# Mutating a nanobody against a DUF4258 domain-containing protein

The target was a DUF4258 domain-containing protein from Candidatus Woesearchaeota archaeon.

Target sequence: MQIHYTEHAQKRMKQRAITLPEVEHVLMHPTFVLKHTDGRNESGGTINNRKIRVIFTLQEKHIKVITVI

Starting nanobody, numbered sequentially: EVQLVESGGGLVQPGGSLRLSCVGSGRSLSDYVFGWYRQAPGQEPEFLARIYDPDVIFYADSVKGRFTISRDLAKSTVYLQMDYLKPEDTAVYYCNAISYSGSDSAWGQGTQVTVSS

Predicted complex (target, then binder):
């Protein structure tokens, strides 16, 4: 699965020291998911006692990560 | 809360194929993200596949090209098509559902797959 990151998402990942493998792990192994009314999706999980929330949209054959919280 | 029941496991020869089914009840499957896992004797559980929708699917490297996850919303069923089976695919296979509401998840009871001559 291809994962594309917006410039905003990359900035947030740097600010919060969240790595590409951690985002991928949350997308593959979410402990919760949420579908927002504006069409965005959220997958969340905990890695090393840190809660990570990935906000994304589903595209044809790829995921576009909008931000990470 | 969704309830999941796996079926389709059994004994198959190396090189063979099986299709596992995971039937959901209690809620619409469109409200869930689904996955398949397996656990072999003496091993840690292993992630196999995750489906967010028909076009957004993740596979573990160990099964890419051989296994296919899919779903049929009308039949309330998630499938795992397994081709070119090998003895190392022997395990109990579990399906998993995670609600888009953020409020619940579920696991099936598992179905045994044995690949042996």
């Amino acid at each position: 699965m291809q994962i594309h990151y917006t410039e905003h998402a990359q900035k947030r990942m740097k600010q919060r020291a969240i790595t590409l493998p951690e985002v991928e792990h949350v997308l593959m192994h979410p402990t919760f998911v949420l579908k927002h009314t504006d069409g965005r999706n959220e997958s969340g999980g905990t890695i090393n006692n840190r809660k990570i929330r990935v906000i994304f949209t589903l595209q044809e054959k790829h995921i576009k990560v909008i931000t990470v919280i | 809360e969704v309830q999941l029941v796996e079926s389709g496991g059994g004994l198959v020869q190396p090189g063979g194929s099986l299709r596992l089914s995971c039937v959901g009840s209690g809620r619409s499957l469109s409200d869930y993200v689904f996955g398949w896992y397996r656990q072999a004797p003496g091993q840690e559980p292993e992630f196999l596949a995750r489906i967010y929708d028909p076009d957004v699917i993740f596979y573990a490297d160990s099964v890419k090209g051989r296994f296919t996850i899919s779903r049929d919303l009308a039949k309330s069923t998630v499938y795992l098509q397994m081709d070119y089976l090998k003895p190392e695919d022997t395990a109990v296979y579990y399906c998993n559902a995670i609600s888009y509401s953020g409020s619940d998840s579920a696991w099936g009871q598992g179905t045994q797959v044995t690949v042996s001559s």

All structures and binding outcomes described here came from computation rather than experiment.

## Step 1: Asp55Gln

Asp55, in the nanobody's CDR2 loop, only grazed the target's Met1 and Lys61. Changing it to glutamine was predicted to be beneficial, and the mutation was kept. Gln55 rested against target Glu60, so removing a negative charge near that acidic residue may have eased repulsion.

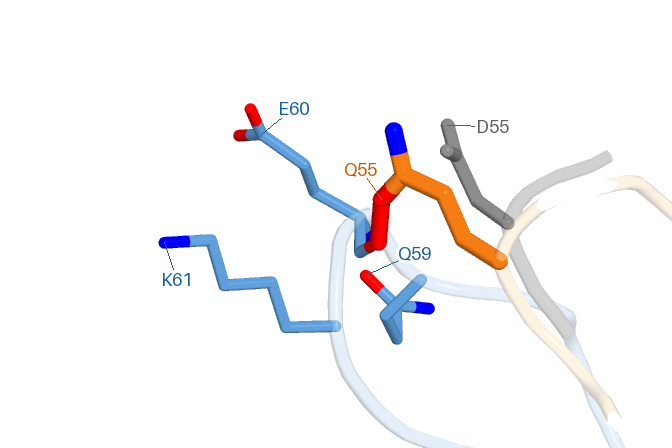
Asp55Gln, with the old side chain in gray, the new one in orange, and target Gln59, Glu60 and Lys61 in blue. Throughout, dashed lines are the polar contacts of just the one model drawn; the discussion ignores those that don't recur across predictions.

## Step 2: Tyr52Met

Tyr52 in CDR2 lay against target Leu27 and Phe56, and hydrogen-bonded to Ser43 and the Leu27 backbone. Methionine brought a large predicted loss against the best design so far and was discarded. The model could not place this variant reliably. A flexible, nonpolar chain probably replaced neither the ring's shape nor its hydrogen bonding.

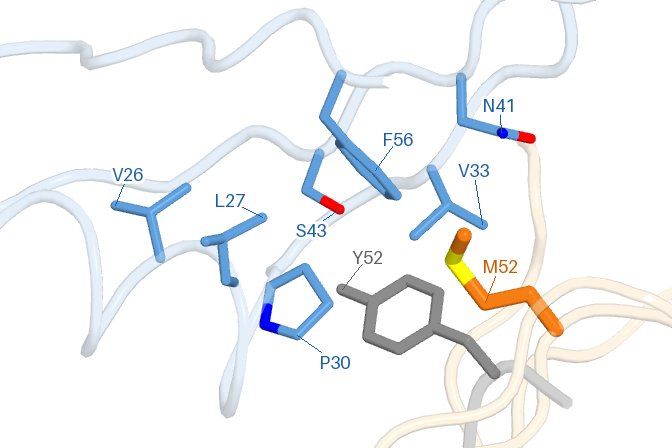
Tyr52Met, with target residues including Leu27, Ser43 and Phe56.

## Step 3: Tyr100Gly

In CDR3, Tyr100 covered the target strand from Val33 to Lys35, its backbone hydrogen-bonded to that of Lys35. Glycine was predicted to diminish binding, so tyrosine stayed. Gly100 made only a backbone bond to target Val33, while the nanobody's Gly102 lost its own bond there. A large side chain may help align the loop with the strand.

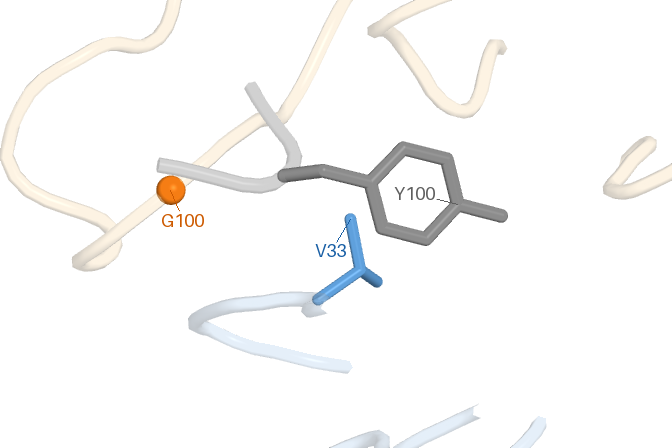
Tyr100Gly beside target Val33, with the old binder laid onto the new pose.

## Step 4: Arg50Lys

Arg50 in CDR2 donated a hydrogen bond to the backbone of target Met28. Lysine was predicted to be highly damaging and was rejected. Yet Lys50 kept that bond and added packing against target Met28 and Pro30, so the contacts did not explain the result. Positive charge alone was apparently insufficient.

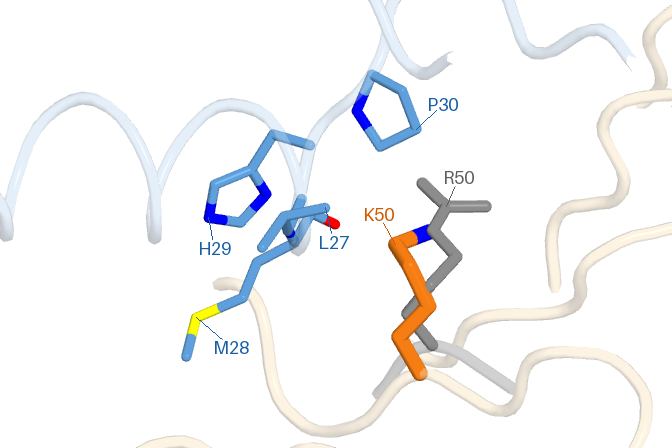
Arg50Lys beside target Leu27, Met28, His29 and Pro30.

## Step 5: Ile98Val and Gly102Ala

Within CDR3, Ile98 touched target Pro30, Phe32 and Val33, and Gly102 paired with the backbone of that same valine. The double mutant was less likely to bind, by the model, and was dropped.

Val98 reached only Phe32, and Ala102 had no lasting contact. The nanobody's Tyr100 also lost its backbone bond to target Lys35, although Arg50 gained contact with target Pro30. Either mutation could have loosened CDR3 from the strand.

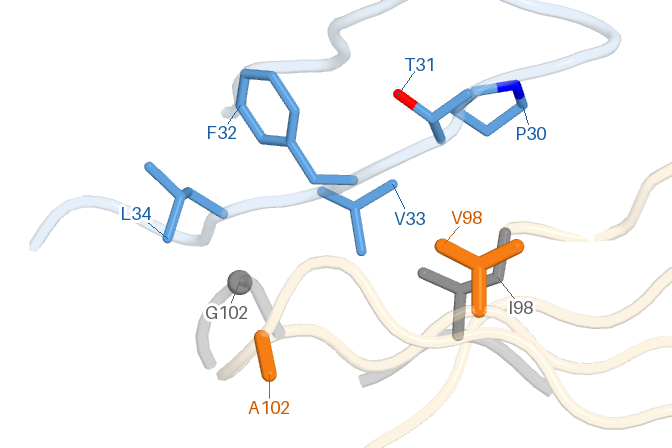
Ile98Val and Gly102Ala along target residues Pro30 to Leu34.

## Step 6: Tyr100Trp

The nanobody's Tyr100 lay across target Val33, Leu34 and Lys35. Tryptophan was predicted to boost binding and joined Gln55 in the best design so far. Trp100 preserved those contacts and the backbone bond to Lys35, and also reached target Asn41. Its larger ring system probably buried more surface without disturbing the backbone pairing.

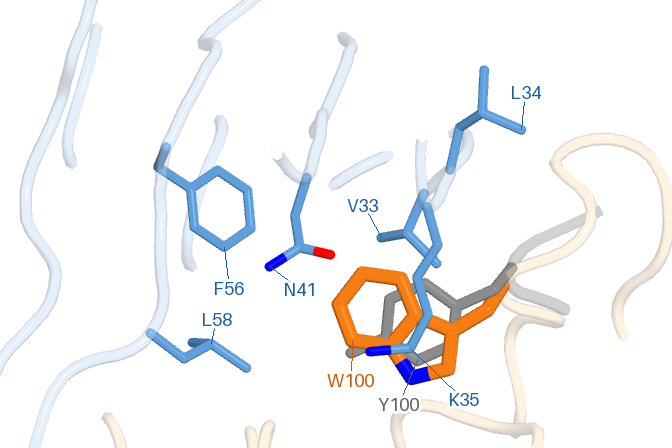
Tyr100Trp, with target residues including Val33, Leu34, Lys35 and Asn41.

## Step 7: Gly102Tyr

Gly102 in CDR3 held target Val33 through a hydrogen bond between backbones. Tyrosine was predicted to be deleterious and was not kept. Tyr102 lost the bond and merely brushed Val33. Glycine's small size and backbone freedom may make this close approach easier.

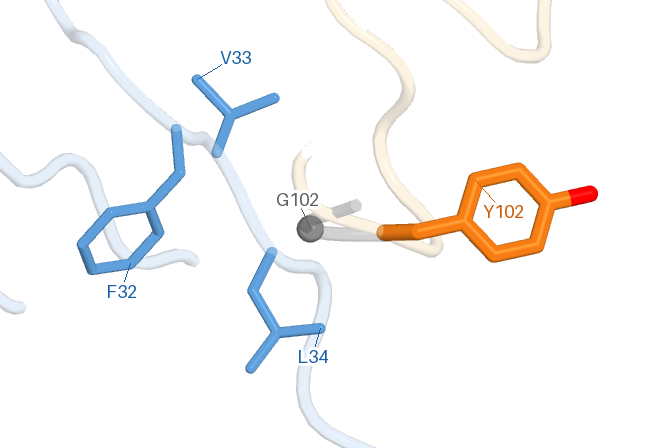
Gly102Tyr beside target Phe32, Val33 and Leu34.

## Step 8: Tyr52Trp and Gln55Ala

In CDR2, Tyr52 engaged target Leu27, Ser43 and Phe56, while Gln55 now only skimmed target Met1, Glu60 and Lys61. Mutating both gave a predicted loss, and neither change was retained.

Trp52 kept the Leu27 backbone bond and touched more of the target, including Leu58 and Ile63, but no longer hydrogen-bonded to Ser43. Ala55 grazed Glu60. Nearby, the nanobody's Val56 traded target Met1 and Leu58 for His62, its Phe58 lost target Met1, and its Ile57 backbone bonded to target Gln2. The bulkier ring may have displaced its neighbors, though the effects of the two mutations could not be separated.

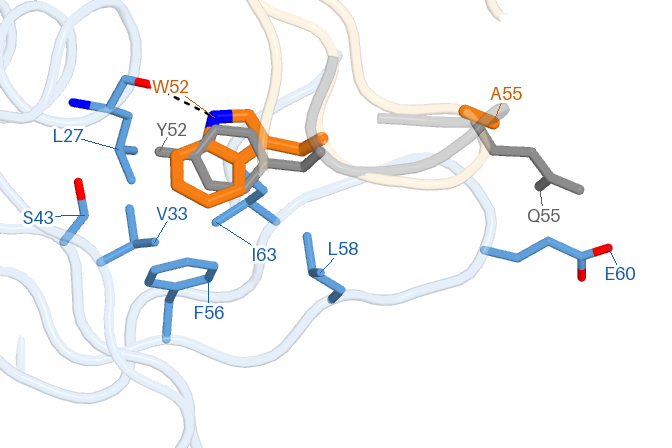
Tyr52Trp and Gln55Ala, with target residues including Leu27, Ser43, Phe56 and Glu60.

## Step 9: Ile98Val and Gly102Arg

The nanobody's Ile98 sat against target Pro30, Phe32 and Val33, with Gly102 bonded to that valine's backbone. This pair of mutations was predicted to diminish binding sharply and was set aside. Val98 lost Pro30, while Arg102 kept the backbone bond and added contact with Phe32. Such modest changes left the size of the loss unexplained.

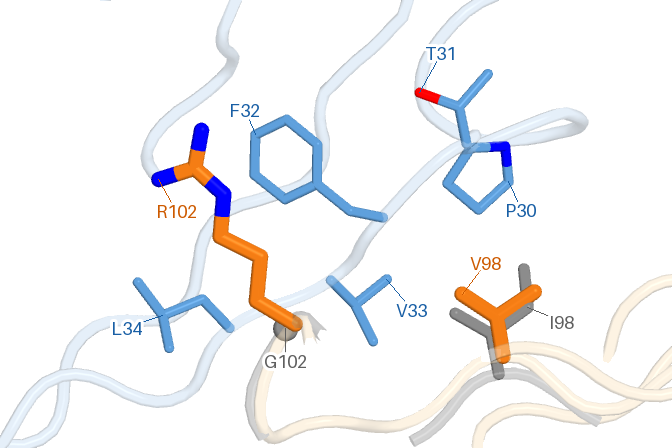
Ile98Val and Gly102Arg along target residues Pro30 to Leu34.

## Step 10: Tyr52Asp

The nanobody's Tyr52 combined packing against target Leu27 and Phe56 with hydrogen bonds to Leu27 and Ser43. With aspartate, the design was far less likely to bind, by the model, so tyrosine remained. No dependable binding arrangement emerged. A short, charged side chain was probably a poor match for this largely hydrophobic patch.

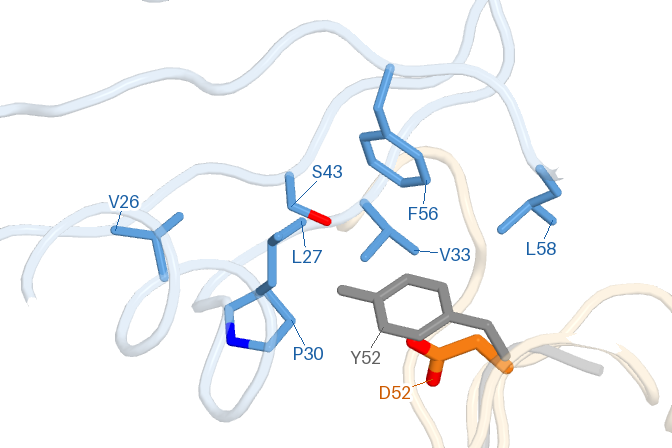
Tyr52Asp laid onto the earlier design's pose, near target Leu27, Ser43 and Phe56.

## Step 11: Arg50Met

The nanobody's Arg50 met the target through its hydrogen bond to the Met28 backbone. Methionine was predicted to be damaging and was not adopted. Met50 leaned on target Met28 and Pro30 without that bond, while framework Tyr37 bonded to the Met28 backbone and touched target His29. These contacts seemingly compensated only in part for arginine.

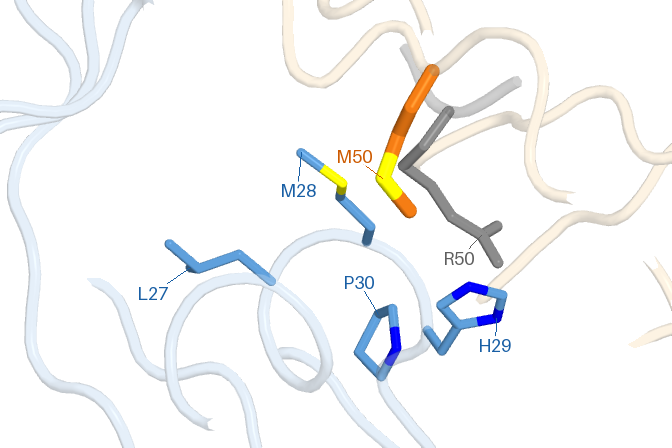
Arg50Met beside target residues Leu27 to Pro30.

## Step 12: Arg50His

Histidine was next to replace Arg50, the CDR2 partner of the target's Met28 backbone. The result was a large predicted loss, and arginine stayed. The model found no convincing placement for the variant. Taken with lysine and methionine, this suggested that the site suits arginine's particular combination of reach and hydrogen-bond geometry.

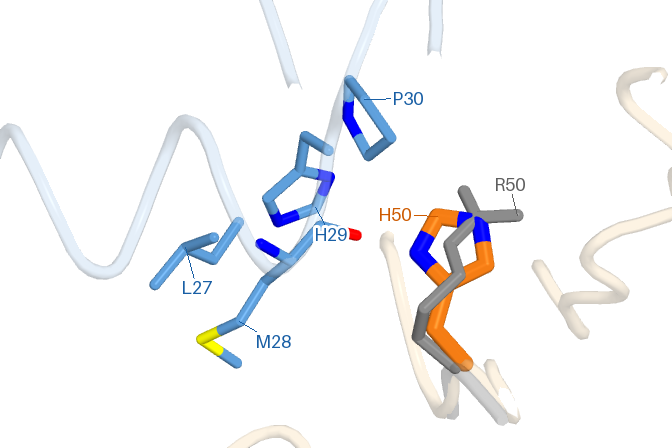
Arg50His with target Leu27, Met28, His29 and Pro30.

## Step 13: Tyr52Phe

This mutation removed just the hydroxyl from the nanobody's Tyr52, which hydrogen-bonded to target Leu27 and Ser43. It was predicted to be deleterious and was discarded. Phe52 contacted target Phe56 and Leu58 but lost those bonds and the Leu27 packing, while framework Tyr37 gained a bond to target His29. The hydroxyl probably helped anchor the ring.

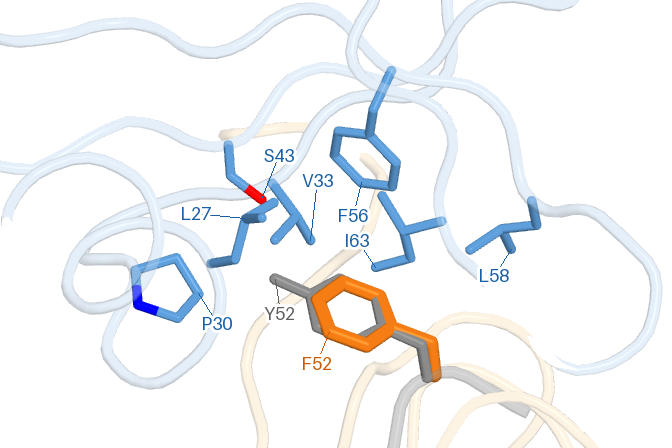
Tyr52Phe, with target residues including Leu27, Ser43, Phe56 and Leu58.

## Step 14: Ile98Pro and Trp100Phe

In CDR3, Ile98 touched target Pro30, Phe32 and Val33, while Trp100 spanned target Val33 to Lys35 and Asn41. Together the mutations were predicted to diminish binding, and both were dropped.

Pro98 lost target Val33, and Phe100 made only glancing contact with it. The backbone bonds from positions 100 and 102 vanished, although the nanobody's Ser99 paired with target Thr31, its Tyr37 bonded to His29 and its Arg50 touched Pro30. Proline's rigidity, the smaller ring or both may have shifted the loop.

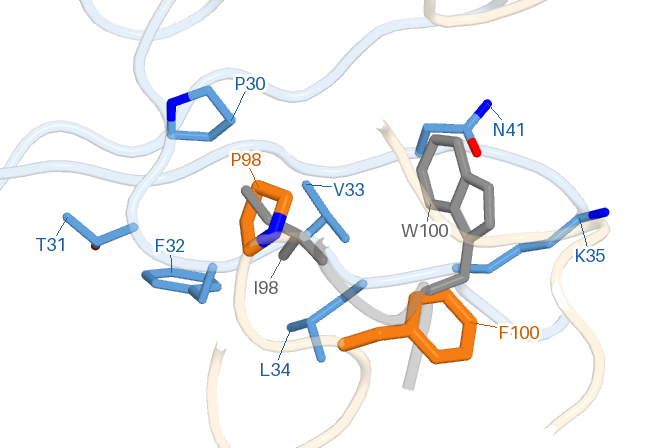
Ile98Pro and Trp100Phe with target residues Pro30 to Lys35 and Asn41.

## Step 15: Val56His and Ser105Asn

Val56 in CDR2 nestled against target Met1, Leu58 and Ile63, whereas Ser105 in CDR3 had no stable partner. The two mutations gave a large predicted gain and entered the best design so far.

His56 retained the packing and added hydrogen bonds to the backbones of target Gln59 and His62. Asn105 bonded to the backbone of target Thr31. Adding polar contacts without sacrificing packing likely helped, but neither mutation was tested alone.

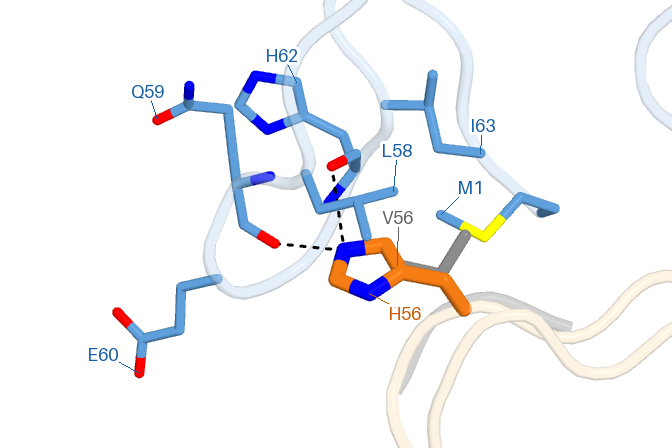
Val56His among target Met1, Leu58, Gln59, Glu60, His62 and Ile63.

## Step 16: Phe58Leu

Phe58 in CDR2 occupied a hydrophobic patch formed by target Met1, Ile3, Leu27, Met28 and Ile63. Leucine was predicted to be strongly deleterious and was rejected. The nanobody adopted a different pose, with its Leu58 just brushing target His36. The broad aromatic ring was probably important for holding the original orientation.

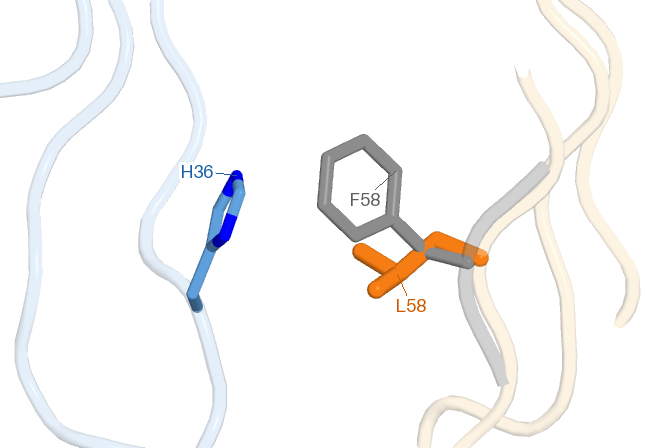
Phe58Leu near target His36, with the old binder laid onto the new pose.

## The resulting design

The best design overall carried Asp55Gln, Val56His, Tyr100Trp and Ser105Asn. By the model, it was far more likely to bind than the starting nanobody, and its interface was confidently predicted.

Final sequence: EVQLVESGGGLVQPGGSLRLSCVGSGRSLSDYVFGWYRQAPGQEPEFLARIYDPQHIFYADSVKGRFTISRDLAKSTVYLQMDYLKPEDTAVYYCNAISWSGSDNAWGQGTQVTVSS

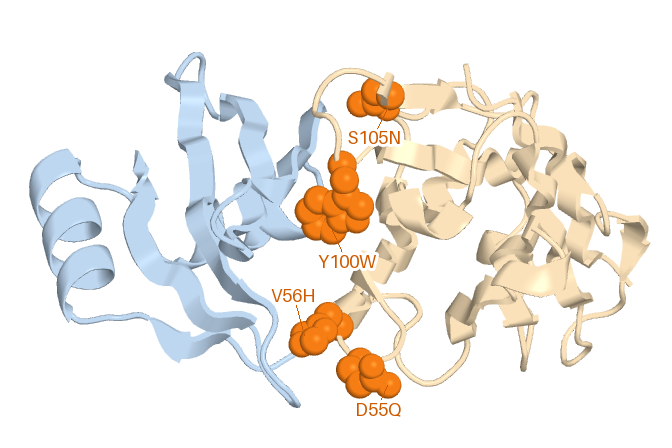
The final complex, with the target in pale blue, the binder in pale orange and the mutated side chains as orange spheres.

## What this target wants from a binder

In CDR2, the predictions favored Arg50 bonding to the target's Met28 backbone, Tyr52 supplying both a ring and a hydroxyl, and Phe58 covering the hydrophobic patch. Neutral glutamine was preferred to aspartate at position 55, near target Glu60.

In CDR3, they favored a loop paired with the target's Val33 to Lys35 strand, with hydrophobic Ile98, a large aromatic at 100 and glycine at 102. The case for Ile98 was less direct, since it was never mutated alone. His56 and Asn105, polar side chains that reached the target's backbone, were favored as a pair.

The predictions argued against replacing Arg50, even with lysine, against removing Tyr52's ring or hydroxyl, against shrinking positions 58 or 100, and against adding bulk at 102. Extra contacts alone did not ensure a predicted gain. The favored designs added them while leaving the core packing and hydrogen bonds intact.